# Antibody contacts around a loop tyrosine of a DUF427 protein

A loop tyrosine lay at the centre of the site on the target, a DUF427 domain-containing protein from Rhodospirillaceae. The binder was an antibody Fv whose heavy chain (HC) and light chain (LC) met over this residue. Binding was never measured, and all structures and outcomes described here were computed predictions.

Target sequence: MSLPNPAPGFLKHSDRSMNYSHSDKTIKVLFNEAILATTKGCIILIEENYSPVIYIPADDIRFEFMEKTQCSTYCPFKGTASYWNIKSDQNFEENAAWSYLDPFDEALIIRGYLAFYPNKVSAINIY

Starting Fv: VH: QVQLVQSGAEVKKPGASVKVSCKASGYTSTLYSAHWVRQAPGQGLEWMGYIFEIVTLTKYAQNFQDRVTMTRDTSISTAYMELSRLRSDDTAVYYCARVEAQPPDHDREDYWGQGTTVTVSS VL: DIVMSQSPSSLSASVGDRVTITCKSSQSLYDSYYGVNYVAWYQQKPGKSPKLLIYWGSKLASGVPDRFSGSGSGTDFTLTISSLQPEDFATYYCQQSYSGYTFGQGTKLEIK

Here is the predicted structure of the unmutated complex.
Amino acid sequence: MSLPNPAPGFLKHSDRSMNYSHSDKTIKVLFNEAILATTKGCIILIEENYSPVIYIPADDIRFEFMEKTQCSTYCPFKGTASYWNIKSDQNFEENAAWSYLDPFDEALIIRGYLAFYPNKVSAINIY
Amino acid sequence: QVQLVQSGAEVKKPGASVKVSCKASGYTSTLYSAHWVRQAPGQGLEWMGYIFEIVTLTKYAQNFQDRVTMTRDTSISTAYMELSRLRSDDTAVYYCARVEAQPPDHDREDYWGQGTTVTVSS
Amino acid sequence: DIVMSQSPSSLSASVGDRVTITCKSSQSLYDSYYGVNYVAWYQQKPGKSPKLLIYWGSKLASGVPDRFSGSGSGTDFTLTISSLQPEDFATYYCQQSYSGYTFGQGTKLEIK
Repeated sequence: MSLPNPAPGFLKHSDRSMNYSHSDKTIKVLFNEAILATTKGCIILIEENYSPVIYIPADDIRFEFMEKTQCSTYCPFKGTASYWNIKSDQNFEENAAWSYLDPFDEALIIRGYLAFYPNKVSAINIY
Repeated sequence: QVQLVQSGAEVKKPGASVKVSCKASGYTSTLYSAHWVRQAPGQGLEWMGYIFEIVTLTKYAQNFQDRVTMTRDTSISTAYMELSRLRSDDTAVYYCARVEAQPPDHDREDYWGQGTTVTVSS
Repeated sequence: DIVMSQSPSSLSASVGDRVTITCKSSQSLYDSYYGVNYVAWYQQKPGKSPKLLIYWGSKLASGVPDRFSGSGSGTDFTLTISSLQPEDFATYYCQQSYSGYTFGQGTKLEIK
């Protein structure tokens, strides 16, 4: 049993809407000729002011195309994000994906899942 | 590039319902929130609610909570707004809008339909 | 729902003037994580759909002239037009997007 790790962001923004939903839609992430991920096990995060974010299970990511970086950012609702570059043949995108490896309690559902910036991949296809 | 085309004008009697459609063209994506906003003659803009296409998550303005239903058909990139138990003061132009906003870069894009006039008269 | 109180309700000004329109929210719209205020400003001309000018307090929307700017924080927000042009006569709305997407009542700007 782990110790509680509540997100401090909700102390100041107690009414912040963070909706996490399981989805069985097929998600395929393309980067030029490479398929970076294929999954039917994604989690979709909706924050009221923003577009949906698709979080993909680590087991469905092809990490041979991924290179972890030293970049990190902090979210008071989710925790500290780690970042990855995409590298495939002659193509490269810096800090194109992120993950919360040790999130706050409220975001445990996405622990270790990766999300991709849509503008740093060729496509995120949703079936 | 993205264009929103709404269904045509409607004339309804009090007590009826109206369903307005909003079809996106250009390319299709489920990464939008779809909003409905109305404007009565000579009046300001009134937000009615939104729907997220990808998971069918809705939020309605309090004044419309028990009369509005927002739905979508992702196979044809179309959002719908249905308003029931119409009254004469529901006479308005009804707009759809799609909002795309990506953290953390804070880029936001709005796409608006042309508006649909709904007239409620006895 | 969050109330947006907009003033003035109407305004007359000459080409070249600096114009300000204000909006006050019933609660803070500030997001300390993203460092933004969830307020937008729209322009609407008769018979046309609204056009986004400013979002998240101060970010200029694509294709909008830089004579438009947004400022303020917390509960008090201002739209400024630095040098009024003939095409700027319109009705302007503030909108909060902190919780829901409610609009102010509008400000009709008339060019003298």

Residues were numbered sequentially along each chain, not by an antibody scheme. In the starting model, that tyrosine, target Y50, was surrounded by HC A101, HC H106, LC Y38 and LC W56. To one side, CDR-H2 covered a hydrophobic patch formed by target I44, I46, P52, I54 and I126. To the other, CDR-L1 reached target R16 and P76. Each trial was compared with the parent sequence, meaning the best design up to that point.

## The flanks of the site

In trial 1, HC Y50T+F52Y reduced predicted binding. In CDR-H2, HC Y50 had lain against target E48 and hydrogen-bonded to it, whereas the shorter threonine made no lasting contact. HC Y52 met target I46 and P52 just as the phenylalanine had. Either the lost E48 contact or a hydroxyl placed on a nonpolar surface may have been responsible.

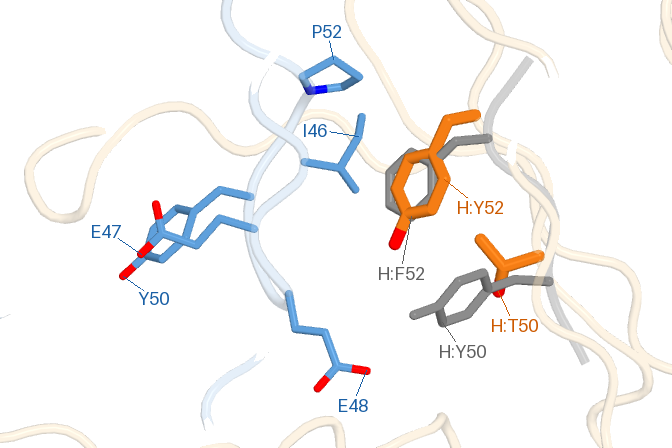
HC Y50T+F52Y near target I46, E48 and P52, with old side chains in gray, new ones in orange and target residues in blue. In every panel, a dashed line is a polar contact in that particular model; the text goes by what most predictions agree on, which may be fewer bonds.

Trial 2, HC E100L + LC Y33D, gave a predicted gain. In CDR-H3, a glutamate that had only grazed target S51 became a leucine resting on target P118. In CDR-L1, the tyrosine against target P76 gave way to an aspartate that formed a salt bridge with target R16, hydrogen-bonded to H13 and touched F77. Both changes were chemically well matched to their surroundings, and their effects could not be separated. The variant became the parent sequence, although HC Y50 had lost its contact with target E48.

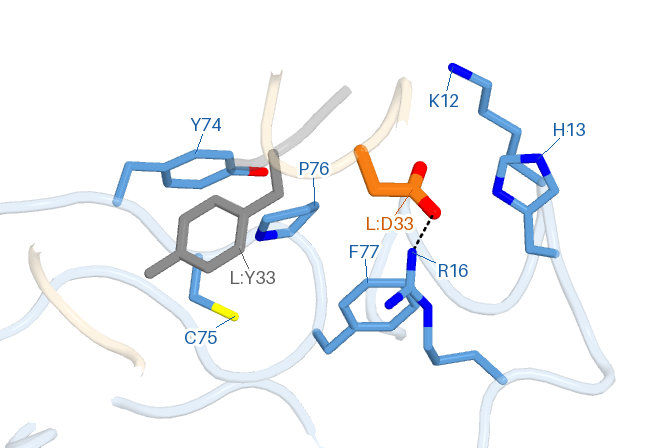
LC Y33D beside target H13, R16, P76 and F77.

## CDR-H3 and CDR-L1 around target Y50

HC Q102W+P104I, in trial 3, was predicted to be neutral. HC Q102 had contacted target Y117, and HC P104 target W98. The tryptophan extended to target P118 and N119, and the isoleucine to target Y83 and Y117. The contacts did not explain why this broader coverage brought no benefit, and the parent sequence was kept.

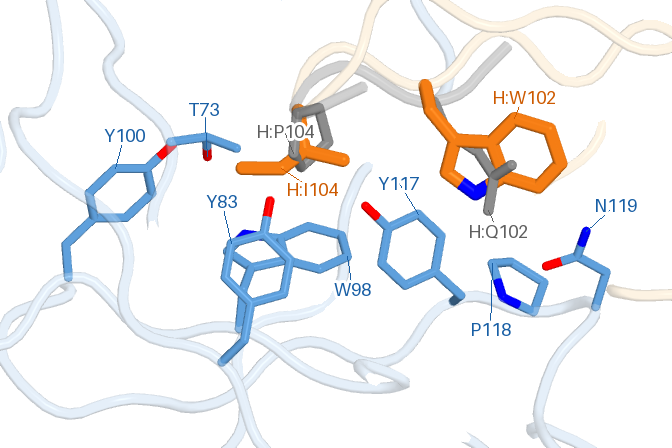
HC Q102W+P104I with target Y83, W98, Y117, P118 and N119.

With LC Y38L in trial 4, the modelled interaction became much weaker. The CDR-L1 tyrosine had lain against both target N49 and Y50, but leucine reached only Y50. HC A101 also lost its contact with target Y50, and HC E109 its hydrogen bond to target N119. A shorter aliphatic side chain apparently supported the central target loop less well.

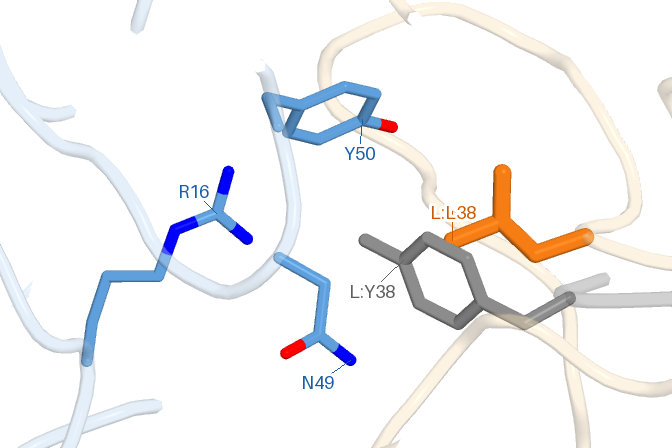
LC Y38L beside target R16, N49 and Y50.

Trial 5 introduced HC Q102P and produced a large predicted loss. The glutamine's contact with target Y117 disappeared, and the proline merely brushed target Y50. Neighbouring CDR-H3 contacts shifted too, with HC P103 leaving target V53. A third consecutive proline may have restricted the loop to a less suitable shape.

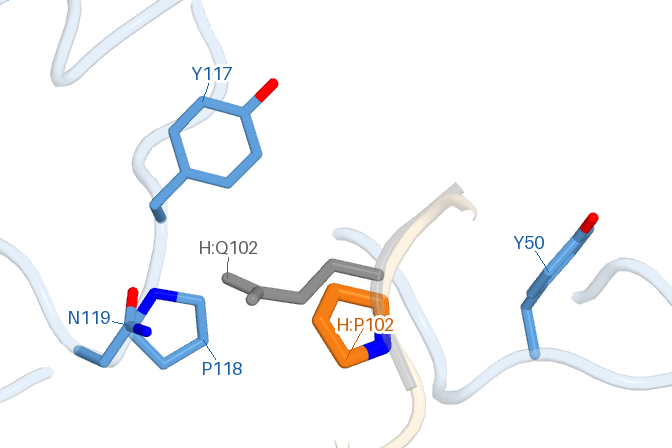
HC Q102P among target Y50, Y117, P118 and N119.

In trial 6, LC Y38F was predicted to be strongly deleterious. Phenylalanine kept the contact with target N49 but lost that with target Y50. Because only a hydroxyl had been removed, that group probably helped to position the ring. It had hydrogen-bonded to target Y50 in the starting model, although this bond was not seen in the immediate parent sequence.

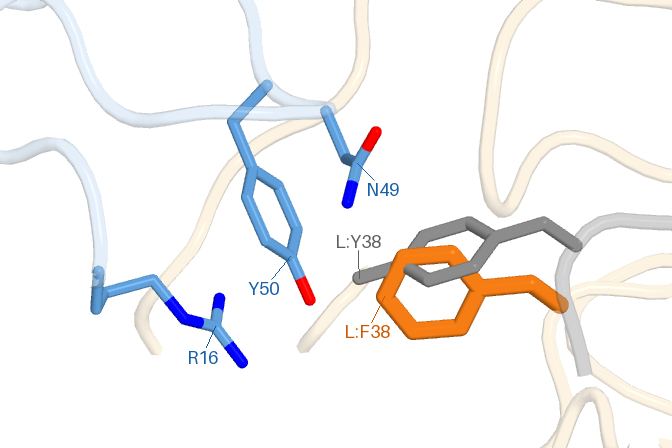
LC Y38F with target R16, N49 and Y50.

## The hydrophobic patch and the CDR-L1 edge

HC L31Q improved predicted binding in trial 7. In CDR-H1, leucine had contacted target P52, I54 and P118, and glutamine retained I54 and P118. The adjacent HC T30 gained a backbone-to-backbone hydrogen bond with target I124 and a contact with N125. The benefit may therefore have come from how the loop settled against this target strand. The change was carried into the parent sequence.

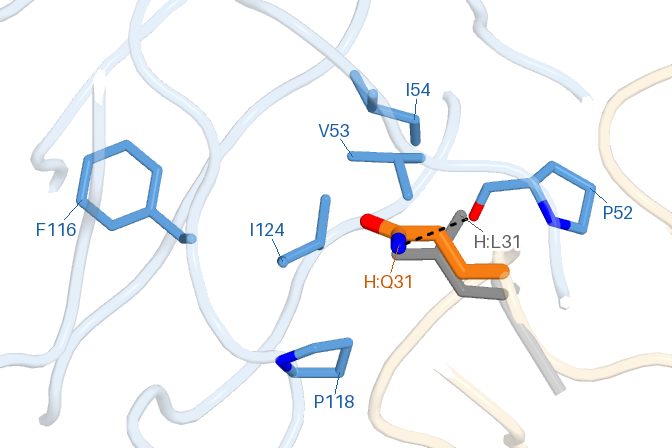
HC L31Q near target P52, I54, P118 and I124.

Trial 8 combined HC I54W + LC Y34R, and predicted binding fell sharply. In CDR-H2, tryptophan kept target I44 and I126 but exchanged target P52 and I54 for K25 and I27. LC Y34 had nestled among target R16, Y50, C75, P76 and F77 while hydrogen-bonding to E47. Arginine formed a salt bridge with target E47 and still touched Y50, but gave up the remaining packing and brought a positive charge close to R16. Either change could have caused the loss.

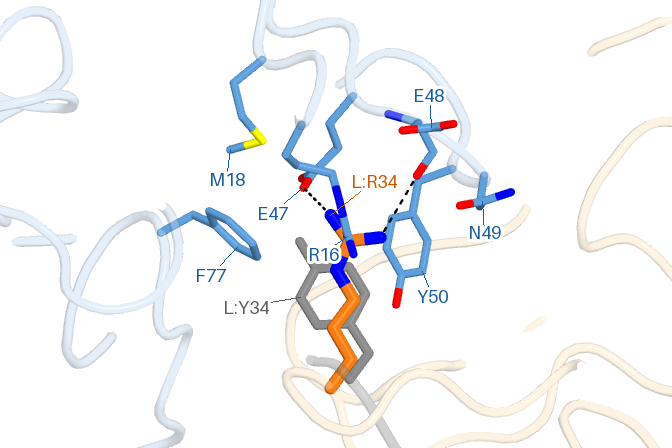
LC Y34R among target R16, E47, Y50 and F77.

After HC Q31G+I54V in trial 9, predicted binding was essentially unchanged. Glycine only skimmed the surface where glutamine had met target I54 and P118. Valine lost target I126 but kept target I44, P52 and I54. The backbone bond from HC T30 to target I124 survived, consistent with it mattering more than the glutamine side chain. Neither change was retained.

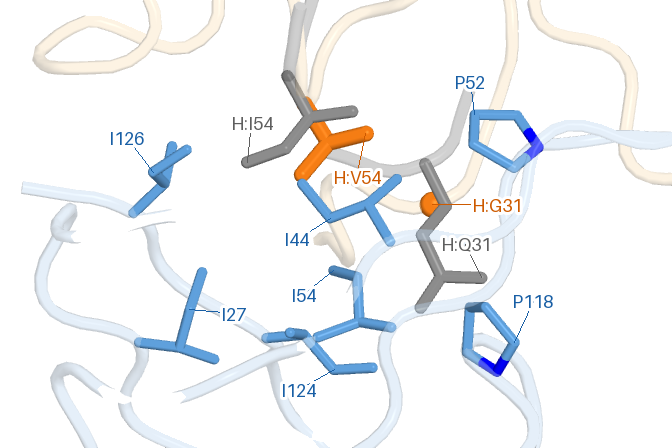
HC Q31G+I54V with target I44, P52, I54, P118 and I126.

HC Q31L + LC D33Y, in trial 10, greatly weakened the modelled interaction. Leucine contacted target I54 and P118 as glutamine had, but HC T30 lost its bond to target I124. The tyrosine spread over target G9, K12, H13, P76 and F77, at the expense of the salt bridge to R16 and the hydrogen bond to H13. The loss exceeded the gain from HC L31Q alone, suggesting that the aspartate's polar contacts were worth more than wider aromatic packing.

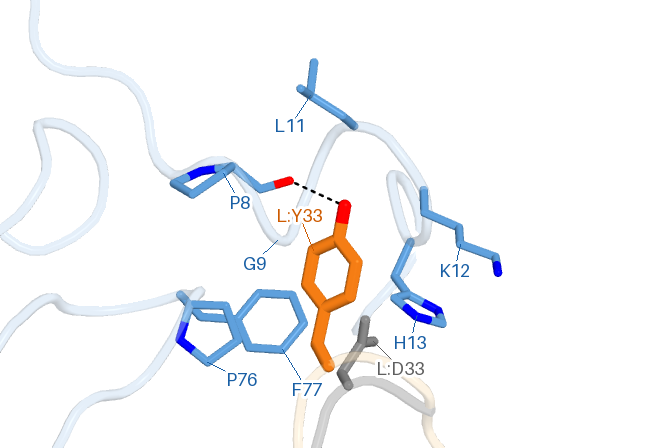
LC D33Y beside target G9, K12, H13, P76 and F77.

Trial 11, LC S32Y, resulted in a predicted loss. The CDR-L1 serine had scarcely reached target K12 and H13, whereas tyrosine lay against H13 and hydrogen-bonded to it. Elsewhere, HC D105 lost its packing against target T73 and its hydrogen bond to Y83. The local contacts did not account for the outcome, which may have reflected a shift in the Fv.

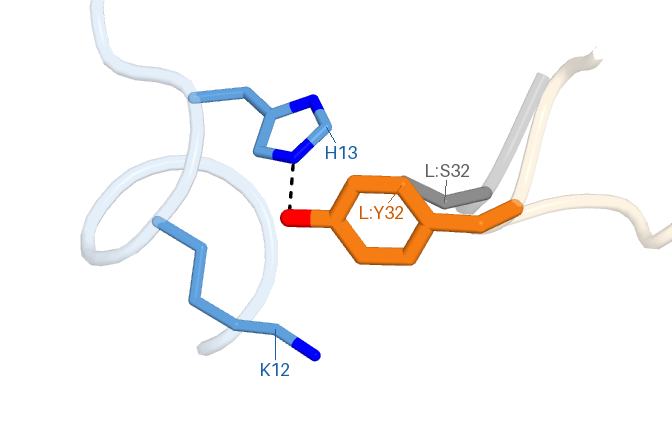
LC S32Y next to target K12 and H13.

## CDR-H3 and the adjoining LC loops

In trial 12, HC A101R + LC Y38L greatly reduced predicted binding. Arginine preserved the alanine's backbone hydrogen bonds to target S51, and added packing against target N49 and Y50 and a bond to the N49 backbone. Leucine, however, hardly reached target Y50, giving up the tyrosine's packing and the hydrogen bond present in this parent sequence. The result resembled that of LC Y38L alone, so the arginine's own effect remained unclear.

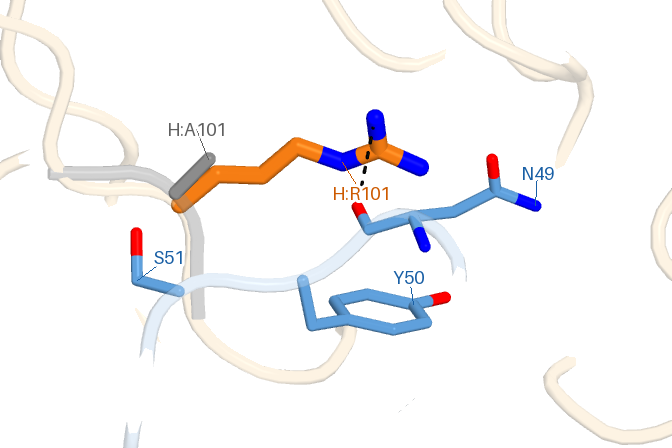
HC A101R alongside target N49, Y50 and S51.

Trial 13 made the single change HC E109Y, with a large predicted loss. The CDR-H3 glutamate had rested against target N119. The variant could not be placed reliably, so no new contacts were available to explain the result.

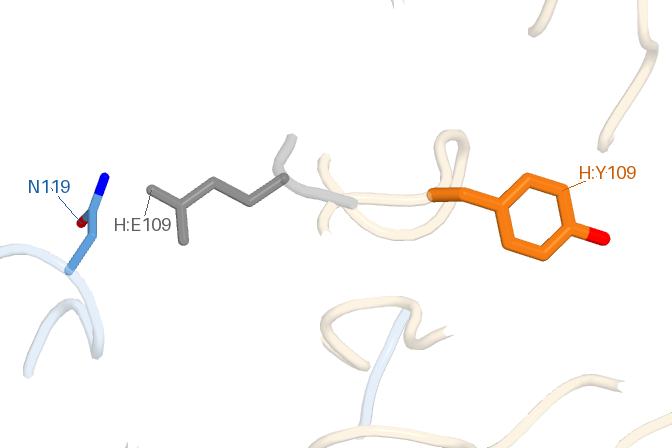
HC E109Y near target N119, with the variant superimposed on the pose of the parent sequence.

LC Y98H left the modelled interaction about as strong as before in trial 14. At this CDR-L3 position, both rings made only glancing contact with target E48 and N49, which probably explained the tolerance. The parent sequence stayed as it was.

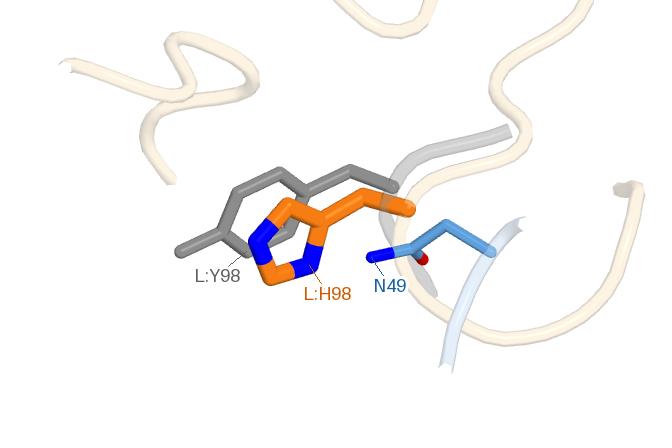
LC Y98H near target N49.

In trial 15, HC H106G + LC Y38L was predicted to be deleterious. Glycine removed the CDR-H3 histidine's packing and hydrogen bond with target Y117. Leucine still touched target Y50, but lost the hydrogen bond to it and the contact with N49. The loss was milder than in the other trials containing LC Y38L, perhaps because a more flexible CDR-H3 allowed some adjustment, but HC H106G was not tested alone.

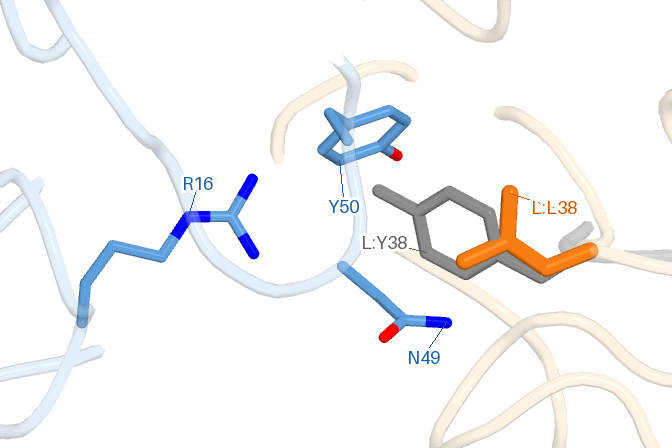
LC Y38L next to target R16, N49 and Y50.

## The resulting interface

The best design was the one from trial 7, carrying HC L31Q+E100L and LC Y33D. Its predicted binding was greatly improved over that of the starting Fv, and its interface was modelled with confidence.

Final Fv: VH: QVQLVQSGAEVKKPGASVKVSCKASGYTSTQYSAHWVRQAPGQGLEWMGYIFEIVTLTKYAQNFQDRVTMTRDTSISTAYMELSRLRSDDTAVYYCARVLAQPPDHDREDYWGQGTTVTVSS VL: DIVMSQSPSSLSASVGDRVTITCKSSQSLYDSDYGVNYVAWYQQKPGKSPKLLIYWGSKLASGVPDRFSGSGSGTDFTLTISSLQPEDFATYYCQQSYSGYTFGQGTKLEIK

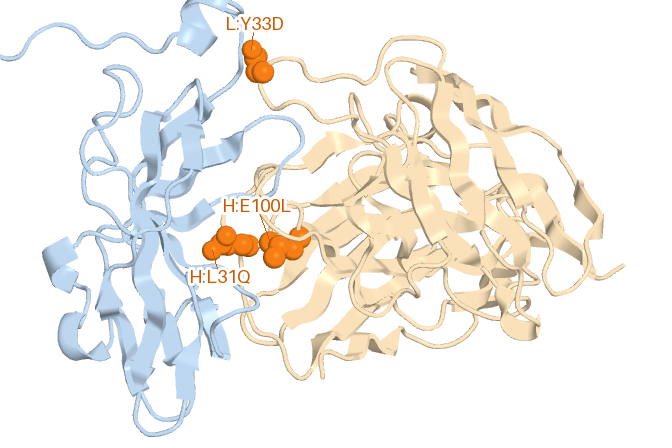
The final complex, with the target in pale blue, the Fv in pale orange and side chains that differ from the start as orange spheres.

At the centre, the predictions favoured tyrosine at LC 38 against target N49 and Y50, with the HC A101 backbone bonded to target S51. Near target R16 they favoured acidic residues, LC D31 and D33, beside the closely packed LC Y34. The hydrophobic patch was covered by HC F52, I54 and V55, with valine tolerated at HC 54. Leucine at HC 100 covered target P118, and glutamine or glycine at HC 31 was compatible with backbone pairing between HC T30 and target I124.

The predictions disfavoured leucine or phenylalanine at LC 38, proline at HC 102, and tyrosine at HC 109 or LC 32. They also disfavoured HC Y50T+F52Y and HC I54W + LC Y34R, each tested only as a pair. Larger side chains that simply touched more of the target brought no predicted gain; the models instead favoured complementary charge, moderately sized nonpolar groups and intact backbone hydrogen bonds.